# Substitutions in a minibinder against a Nannocystis antitoxin domain

How can a small helical protein grip a surface that mixes exposed hydrocarbon with polar backbone and positive charge? That is the problem posed by this site on the antitoxin Xre/MbcA/ParS toxin-binding domain-containing protein from Nannocystis. All structures here are computer models, and every effect on binding is predicted from them rather than measured.

Target sequence, possibly one domain of the protein: MMENLEDHYAGDAAWNAFAPLFRGQLADYASAEQLKQLLGGDEELADVVYGSVGDSALQWVIQPIPALSGLSPVQCLASDKTRNRLREMLLRMPR

Starting 87-residue binder: SSEVRRGLIRIARIFARVSPRMGNEEILEVFERVVKKILESEEEKEEFLSIIKSRDKKKLKRFFRRFLKDESPEIIKLFDEALDEFQ

Modelled complex:
Amino acid sequence: MMENLEDHYAGDAAWNAFAPLFRGQLADYASAEQLKQLLGGDEELADVVYGSVGDSALQWVIQPIPALSGLSPVQCLASDKTRNRLREMLLRMPR
Amino acid sequence: SSEVRRGLIRIARIFARVSPRMGNEEILEVFERVVKKILESEEEKEEFLSIIKSRDKKKLKRFFRRFLKDESPEIIKLFDEALDEFQ
């Protein structure tokens, strides 16, 4: 039986312990404002994304990703379910 | 400072992975409070970084235990178990 990442989401408490550690990651990114805009103005999420994938972040957030069941990270922001899917993928990334 | 945050991120990912298995979300709230105390102190940040660079898991457990004096024995045990997975 196949389960989506959001079914294994570690929870908001895990995200809230994790995401603030990335604060300030965007300071050195020339495309920081564009990344924030693509992510719905969510600076915290943008810090996490840039800190996780680096300079390819703008391309990464608009491309379909198999771990997200073919959605892009930007598309994941449309619902709580897919938002949790994106968060769990970011929580699991090796780094 | 950025090396400290990277080390804490690696540990945060471990806690996110193990907390559901342990059925204890409280360790995440305790971890978040401990992280804030570490980041507020240059002395604690320096000690943490030294321990991470040494890859000495026993020192890492002792370092975190200093912040857990008022926590239940269950929380202290769960922290040790989570930190055993740190590489």

Binder helix 1 lies against target F18, L21 and F22 and reaches the target's C-terminal stretch, L90 to R95. Helix 2 covers target A13, A14 and A17. Each round modifies the incumbent, the best design so far. Residues belong to the binder unless marked as the target's.

Round 1. V35A shortens a helix 2 valine that only grazes target L21. The substitution is predicted to strengthen binding greatly, and the variant becomes the incumbent. Alanine still grazes that leucine, but I9 gains contact with target F18 and R95, and R13 trades a backbone hydrogen bond to target L90 for one to target R92. The smaller, helix-friendly residue may let helix 1 settle more favorably.

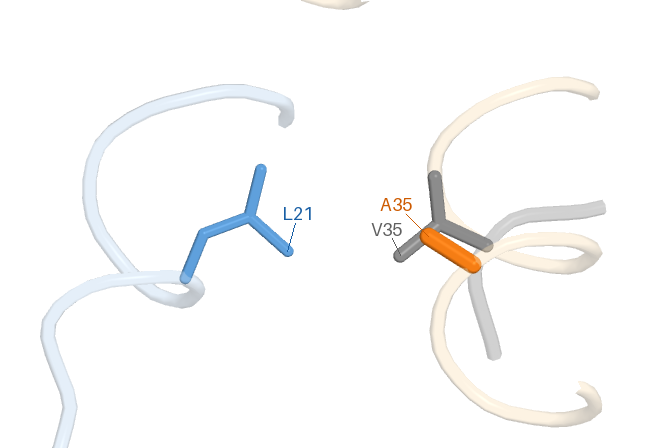
V35A beside target L21, with the old side chain gray, the new one orange and target residues blue. The close-ups each come from a single predicted structure, whose polar contacts are dashed; the text follows the consensus of the predictions, so the two can differ.

Round 2. A12V+R17V+E25Q alters an alanine resting on target F18, an arginine with no steady target contact, and a glutamate against target A13. Binding is predicted to weaken. V12 additionally reaches target A17 and L21, but R13 loses target F18 and Q25 only brushes the surface. Branched valine may crowd the interface, though the other substitutions could contribute.

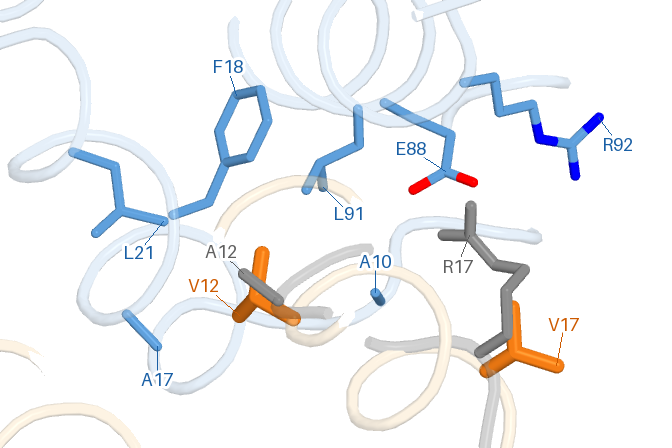
A12V and R17V with target A10, A17, F18, L21, E88, L91 and R92.

Round 3. In L8I+E32R+A35S, L8 starts against target L21, E32 against target A17, and A35 at the edge of target L21. The set is predicted to weaken binding sharply. The pose shifts, and I9 loses target F18, L21 and R95. R13 gains hydrogen bonds, including one to target S52, which apparently cannot repay the lost packing.

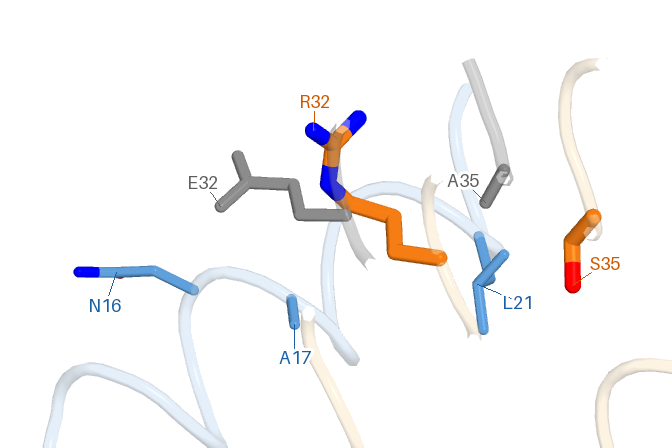
E32R and A35S near target N16, A17 and L21.

Round 4. P20K replaces a helix 1 proline that lightly touches target A10. Predicted binding is essentially unchanged, so the incumbent stays. Lysine lies against target H8 and hydrogen-bonds to the backbone of target Y9. Such exposed contacts probably gain little over contact with water.

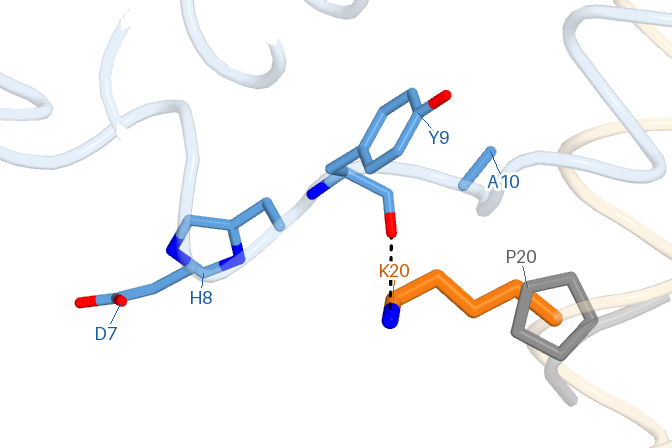
P20K alongside target D7, H8, Y9 and A10.

Round 5. L8R+L28E+A35L changes the leucine on target L21, the leucine on target A13 and A14, and the alanine skimming target L21. Together they are predicted to weaken binding severely, and no reliable pose emerges. Placing two charges against nonpolar surface is a plausible cause, as is the added bulk at 35.

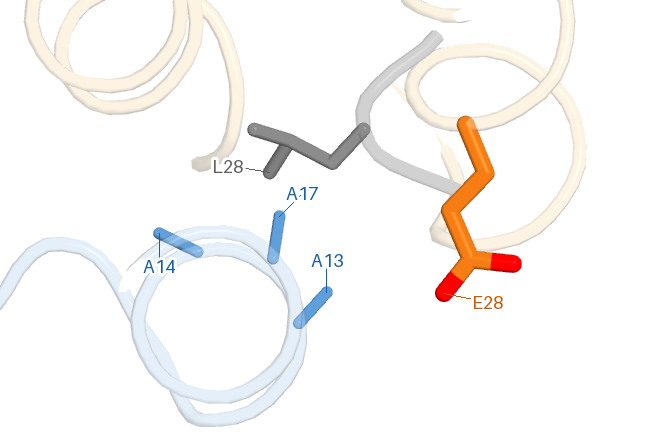
L28E facing target A13, A14 and A17.

Round 6. I9L+R10L+A12M edits helix 1, where I9 contacts target F18, L21, F22 and R95, R10 grazes target R95, and A12 sits on target F18. A large weakening of binding is predicted. The model cannot place the binder with confidence. All three replacements are hydrophobic, which suggests that shape matters here as well as greasiness.

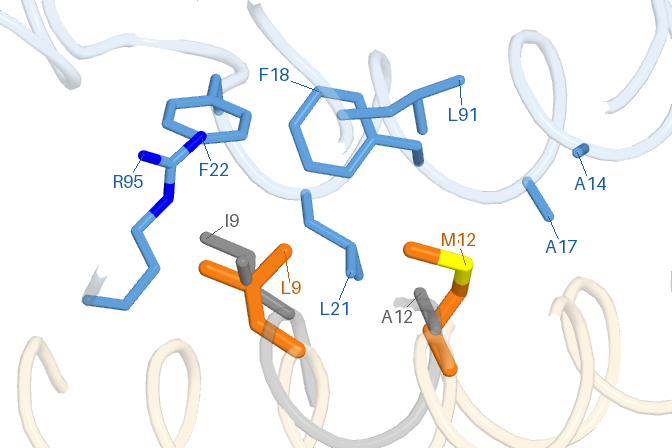
I9L and A12M among target A14, A17, F18, L21, F22, L91 and R95.

Round 7. L8W puts tryptophan in place of the leucine resting on target L21. This alone is predicted to weaken binding drastically, leaving no dependable pose. The broad, rigid ring probably cannot fit where leucine does.

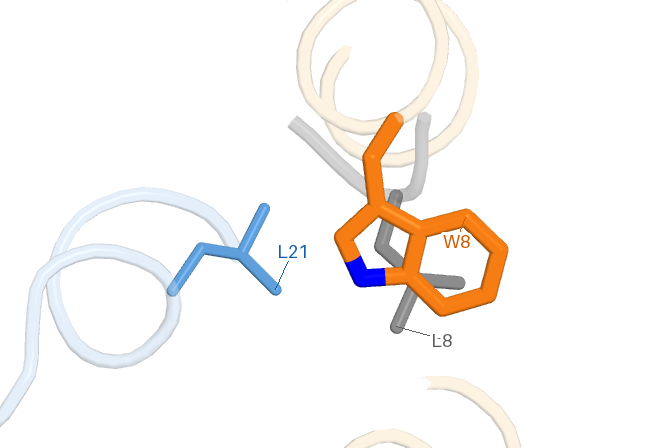
L8W next to target L21.

Round 8. R5D+A16G+E32K replaces an arginine hydrogen-bonded to the backbone of target L21, an alanine skimming target A10, A14 and L91, and the glutamate on target A17. Binding is predicted to weaken greatly, with the pose left uncertain. Aspartate cannot donate arginine's hydrogen bond, glycine tends to loosen helices, and lysine reverses a charge, so any of them could be responsible.

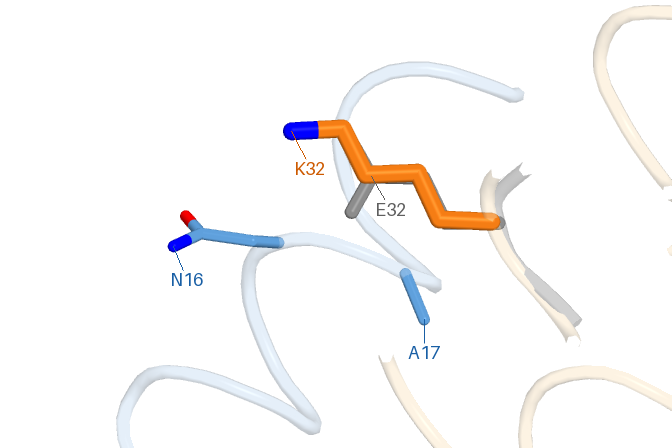
E32K near target N16 and A17, with the variant overlaid on the incumbent's pose.

Round 9. R13Q+L28V+E32Q involves both contacting helices. R13 lies against target F18 and the like-charged target R95, and hydrogen-bonds to the backbone of target L91, R92 and M93. L28 covers target A13 and A14, and E32 covers target A17. The combination is predicted to strengthen binding and becomes the incumbent. Q13 keeps the bonds to target L91 and M93 and packs against target F18, L91 and R95. V28 retains target A13, while Q32 and R6 gain backbone hydrogen bonds to target N16 and R95, respectively. Relief of charge repulsion is a likely contribution, but no substitution is tested alone.

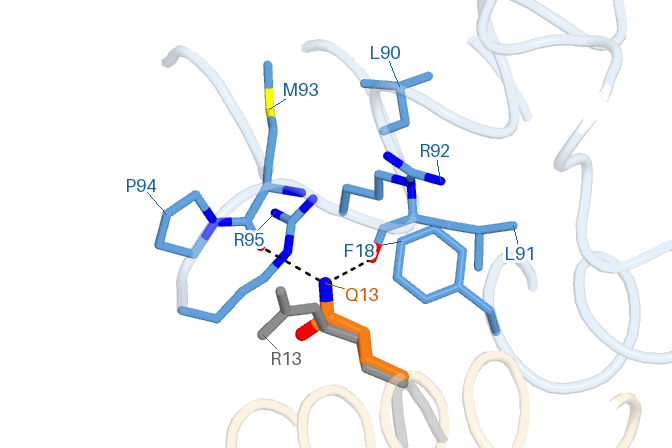
R13Q with target F18 and the target stretch from L90 to R95.

Round 10. With R10Q+A35I+L39M, the affected residues are an arginine now lying against target R95 and two helix 2 residues at the fringe of target L21. The variant is predicted to weaken binding. Yet Q10 adds a hydrogen bond to the backbone of target R95 and I35 packs against target L21, while M39 has no steady contact. The contacts do not explain the loss, although bulk at 35 may undo the benefit of round 1.

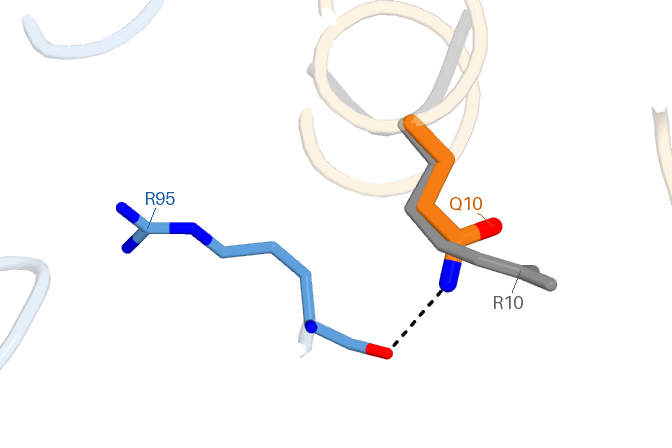
R10Q beside target R95.

Round 11. R6Q+Q13M+A16V alters both residues that hydrogen-bond to the target's C-terminal backbone, plus the alanine near target A10, A14 and L91. These substitutions are predicted to weaken binding substantially, and no credible pose results. Methionine cannot reproduce glutamine's hydrogen bonds, and valine may be too wide at 16.

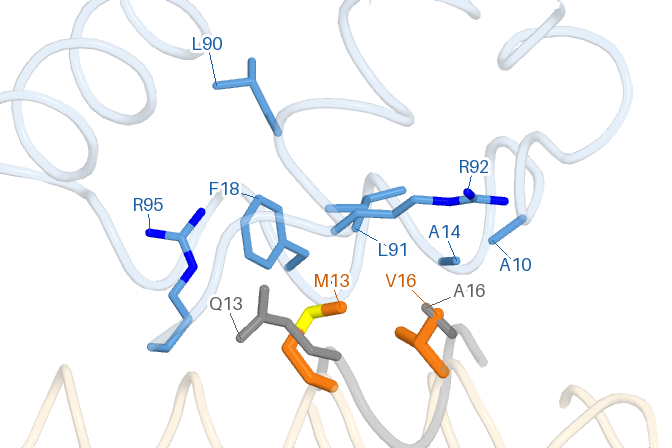
Q13M and A16V with target A10, A14, F18, L90, L91, R92 and R95.

Round 12. R6A+Q13R+A16I addresses the same two backbone-bonding residues and the lightly touching alanine. The predicted result is much weaker binding. A6 loses steady contact, R13 bonds to target S52 and the C-terminal backbone, and I16 meets target F18 and L91. Meanwhile L8, I9 and R10 lose target L21, F18 and R95, respectively. The larger residues may lever helix 1 out of position.

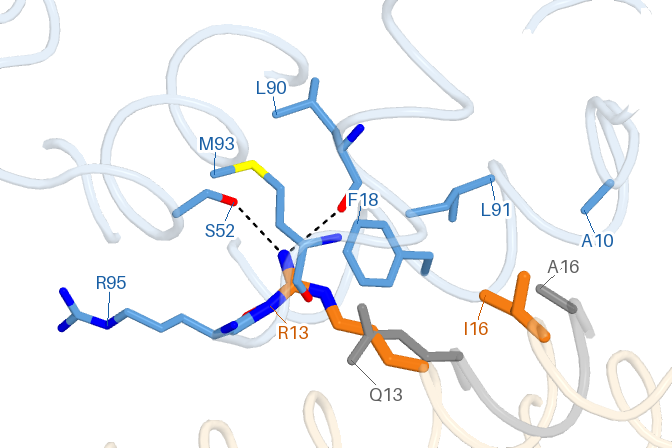
Q13R and A16I with target A10, F18, S52, L90, L91, M93 and R95.

Round 13. P20R+E29V+Q32E changes a proline now without steady contact, a glutamate grazing target A13, and the glutamine touching target A17 and bonded to target N16. Binding is predicted to hold about level, and the incumbent remains. R20 forms a salt bridge with target E88 and a backbone bond to target H8, but approaches positively charged target R92. Positions 6 and 32 lose their hydrogen bonds, so gains and losses may cancel.

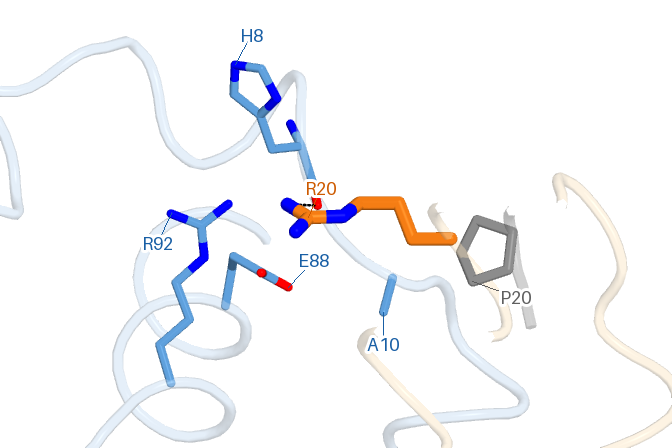
P20R near target H8, A10, E88 and R92.

Round 14. A12R+Q13E+E25S replaces the alanine on target F18, the glutamine bonded to target L91 and M93, and the glutamate on target A13. This is predicted to weaken binding heavily. No trustworthy pose is found. Arginine probably lacks room at 12, and charged glutamate cannot donate hydrogen bonds to backbone carbonyls.

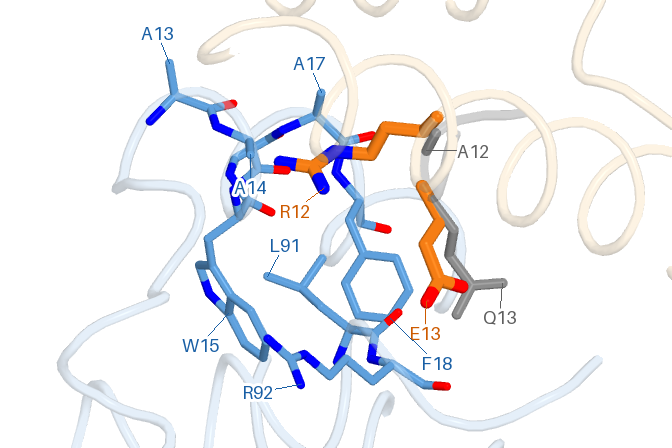
Q13E and A12R overlaid on the incumbent's pose, with target A13 to F18, L91 and R92.

Round 15. In R6E+F31I+Q32L, R6 initially bonds to the backbone of target R95, F31 brushes target A17 and L21, and Q32 contacts target N16 and A17. Weaker binding is predicted. E6 forms a salt bridge with target R95, I31 meets target A17, and L32 spreads across target A17, P20 and L21. However, L8 and E25 lose their packing, suggesting that the new contacts displace useful ones.

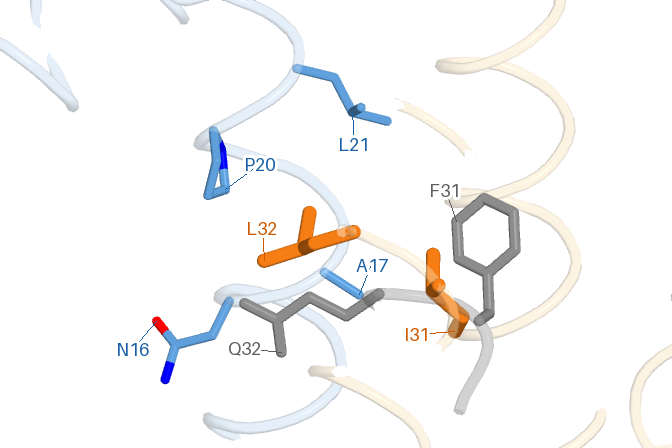
Q32L and F31I against target N16, A17, P20 and L21.

Round 16. V28P+Q32I+I76V changes the valine on target A13, the glutamine at target N16 and A17, and a helix 5 isoleucine without steady target contact. The set is predicted to neither strengthen nor weaken binding appreciably, and is not kept. P28 covers target A13 and A14, and I32 covers target A17 and L21. This packing may offset the lost hydrogen bond at 32 and the lost E25 contact.

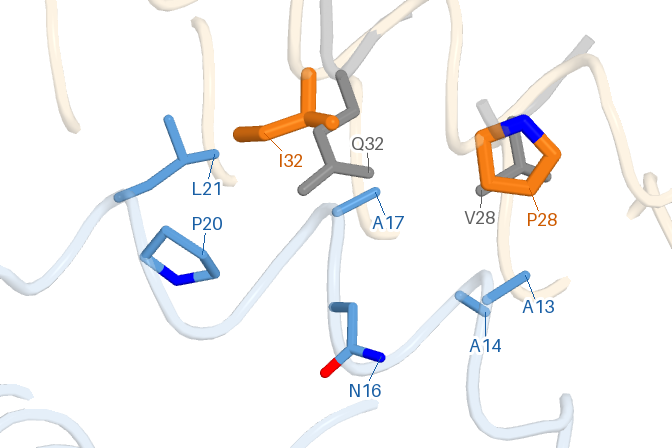
Q32I and V28P with target A13, A14, N16, A17, P20 and L21.

Round 17. L8M exchanges the leucine on target L21 for an unbranched side chain of similar size. It is predicted to weaken binding. Methionine keeps the contact, but R6 loses its bond to target R95. The more flexible side chain may seat the helix less precisely.

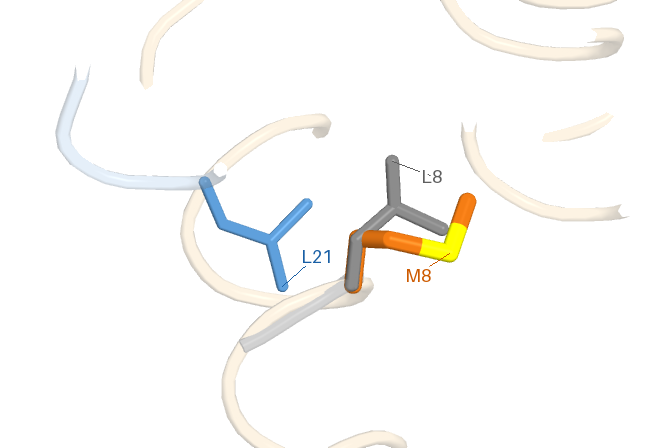
L8M beside target L21.

Round 18. A12P introduces proline where alanine meets target F18. The substitution is predicted to weaken binding by a wide margin. P12 also touches target A17 and L21, but R6 and R10 lose target R95, and E25 loses target A13. Proline lacks a backbone NH and probably distorts helix 1.

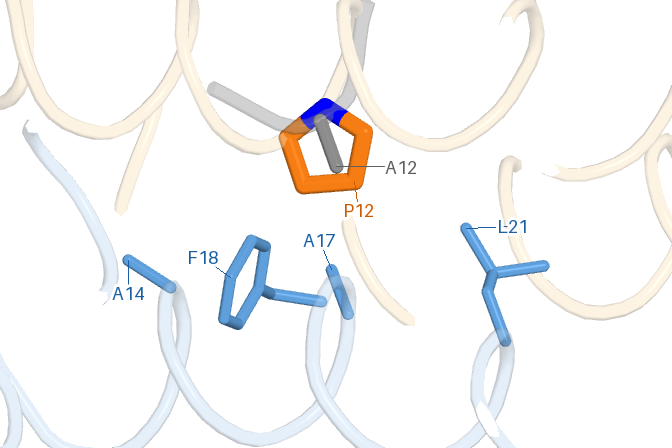
A12P facing target A14, A17, F18 and L21.

Round 19. L8Y+A16D+E25G replaces the leucine on target L21, the alanine near target A10, A14 and L91, and the glutamate on target A13. Predicted binding weakens steeply, and the binder has no well-defined placement. Tyrosine may crowd position 8 as tryptophan seems to, while aspartate brings charge to a nonpolar spot and glycine may loosen helix 2.

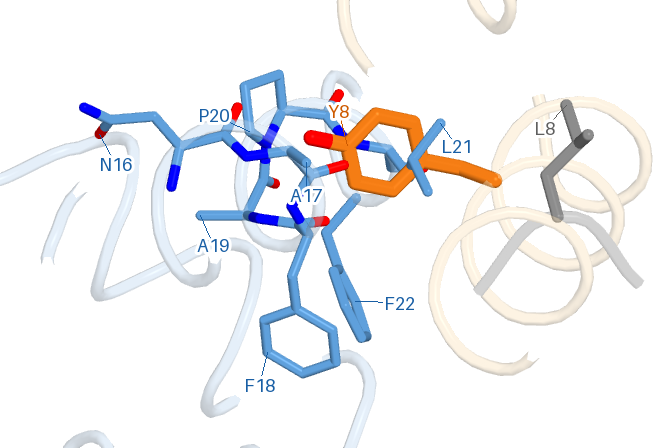
L8Y overlaid on the incumbent's pose, with target residues N16 to F22.

The best design overall comes from round 9 and carries R13Q+L28V+E32Q+V35A. Its interface is modelled with confidence, and it is predicted to bind far more strongly than the starting design.

Final binder: SSEVRRGLIRIAQIFARVSPRMGNEEIVEVFQRVAKKILESEEEKEEFLSIIKSRDKKKLKRFFRRFLKDESPEIIKLFDEALDEFQ

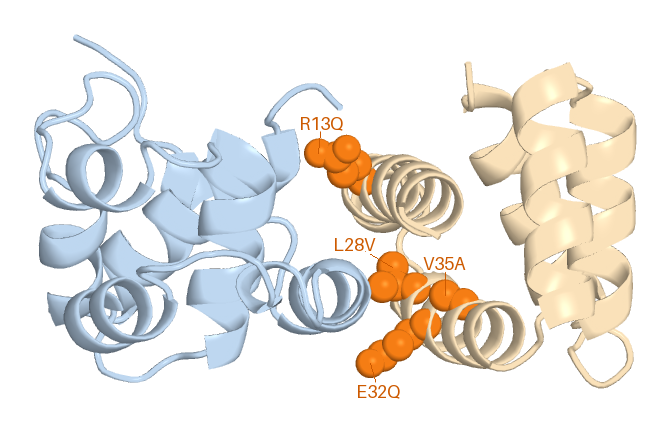
The final complex, with the target pale blue, the binder pale orange and the substituted side chains as orange spheres.

For this target, the predictions favor a closely fitted helix 1 across target F18, L21 and F22, with leucine at 8, isoleucine at 9 and alanine at 12. Alanine is also favored at 16 and 35, although position 16 is never varied alone. At the target's C-terminus, the preferred design uses neutral glutamine at 13 to donate backbone hydrogen bonds, with R6 and R10 contacting target R95.

Helix 2 appears more tolerant. A compact nonpolar residue suits 28, beside E25 on target A13, and position 32 accommodates glutamine, glutamate or isoleucine in the combinations tried. Extra polar contacts from position 20 bring no predicted gain.

The predictions argue against aromatic rings or methionine at 8 and proline at 12. Less directly, they disfavor added bulk at 12, 16 or 35, a side chain unable to donate hydrogen bonds at 13, and positive charge at 32. Above all, they favor preserving the fit of helix 1 over adding contacts elsewhere.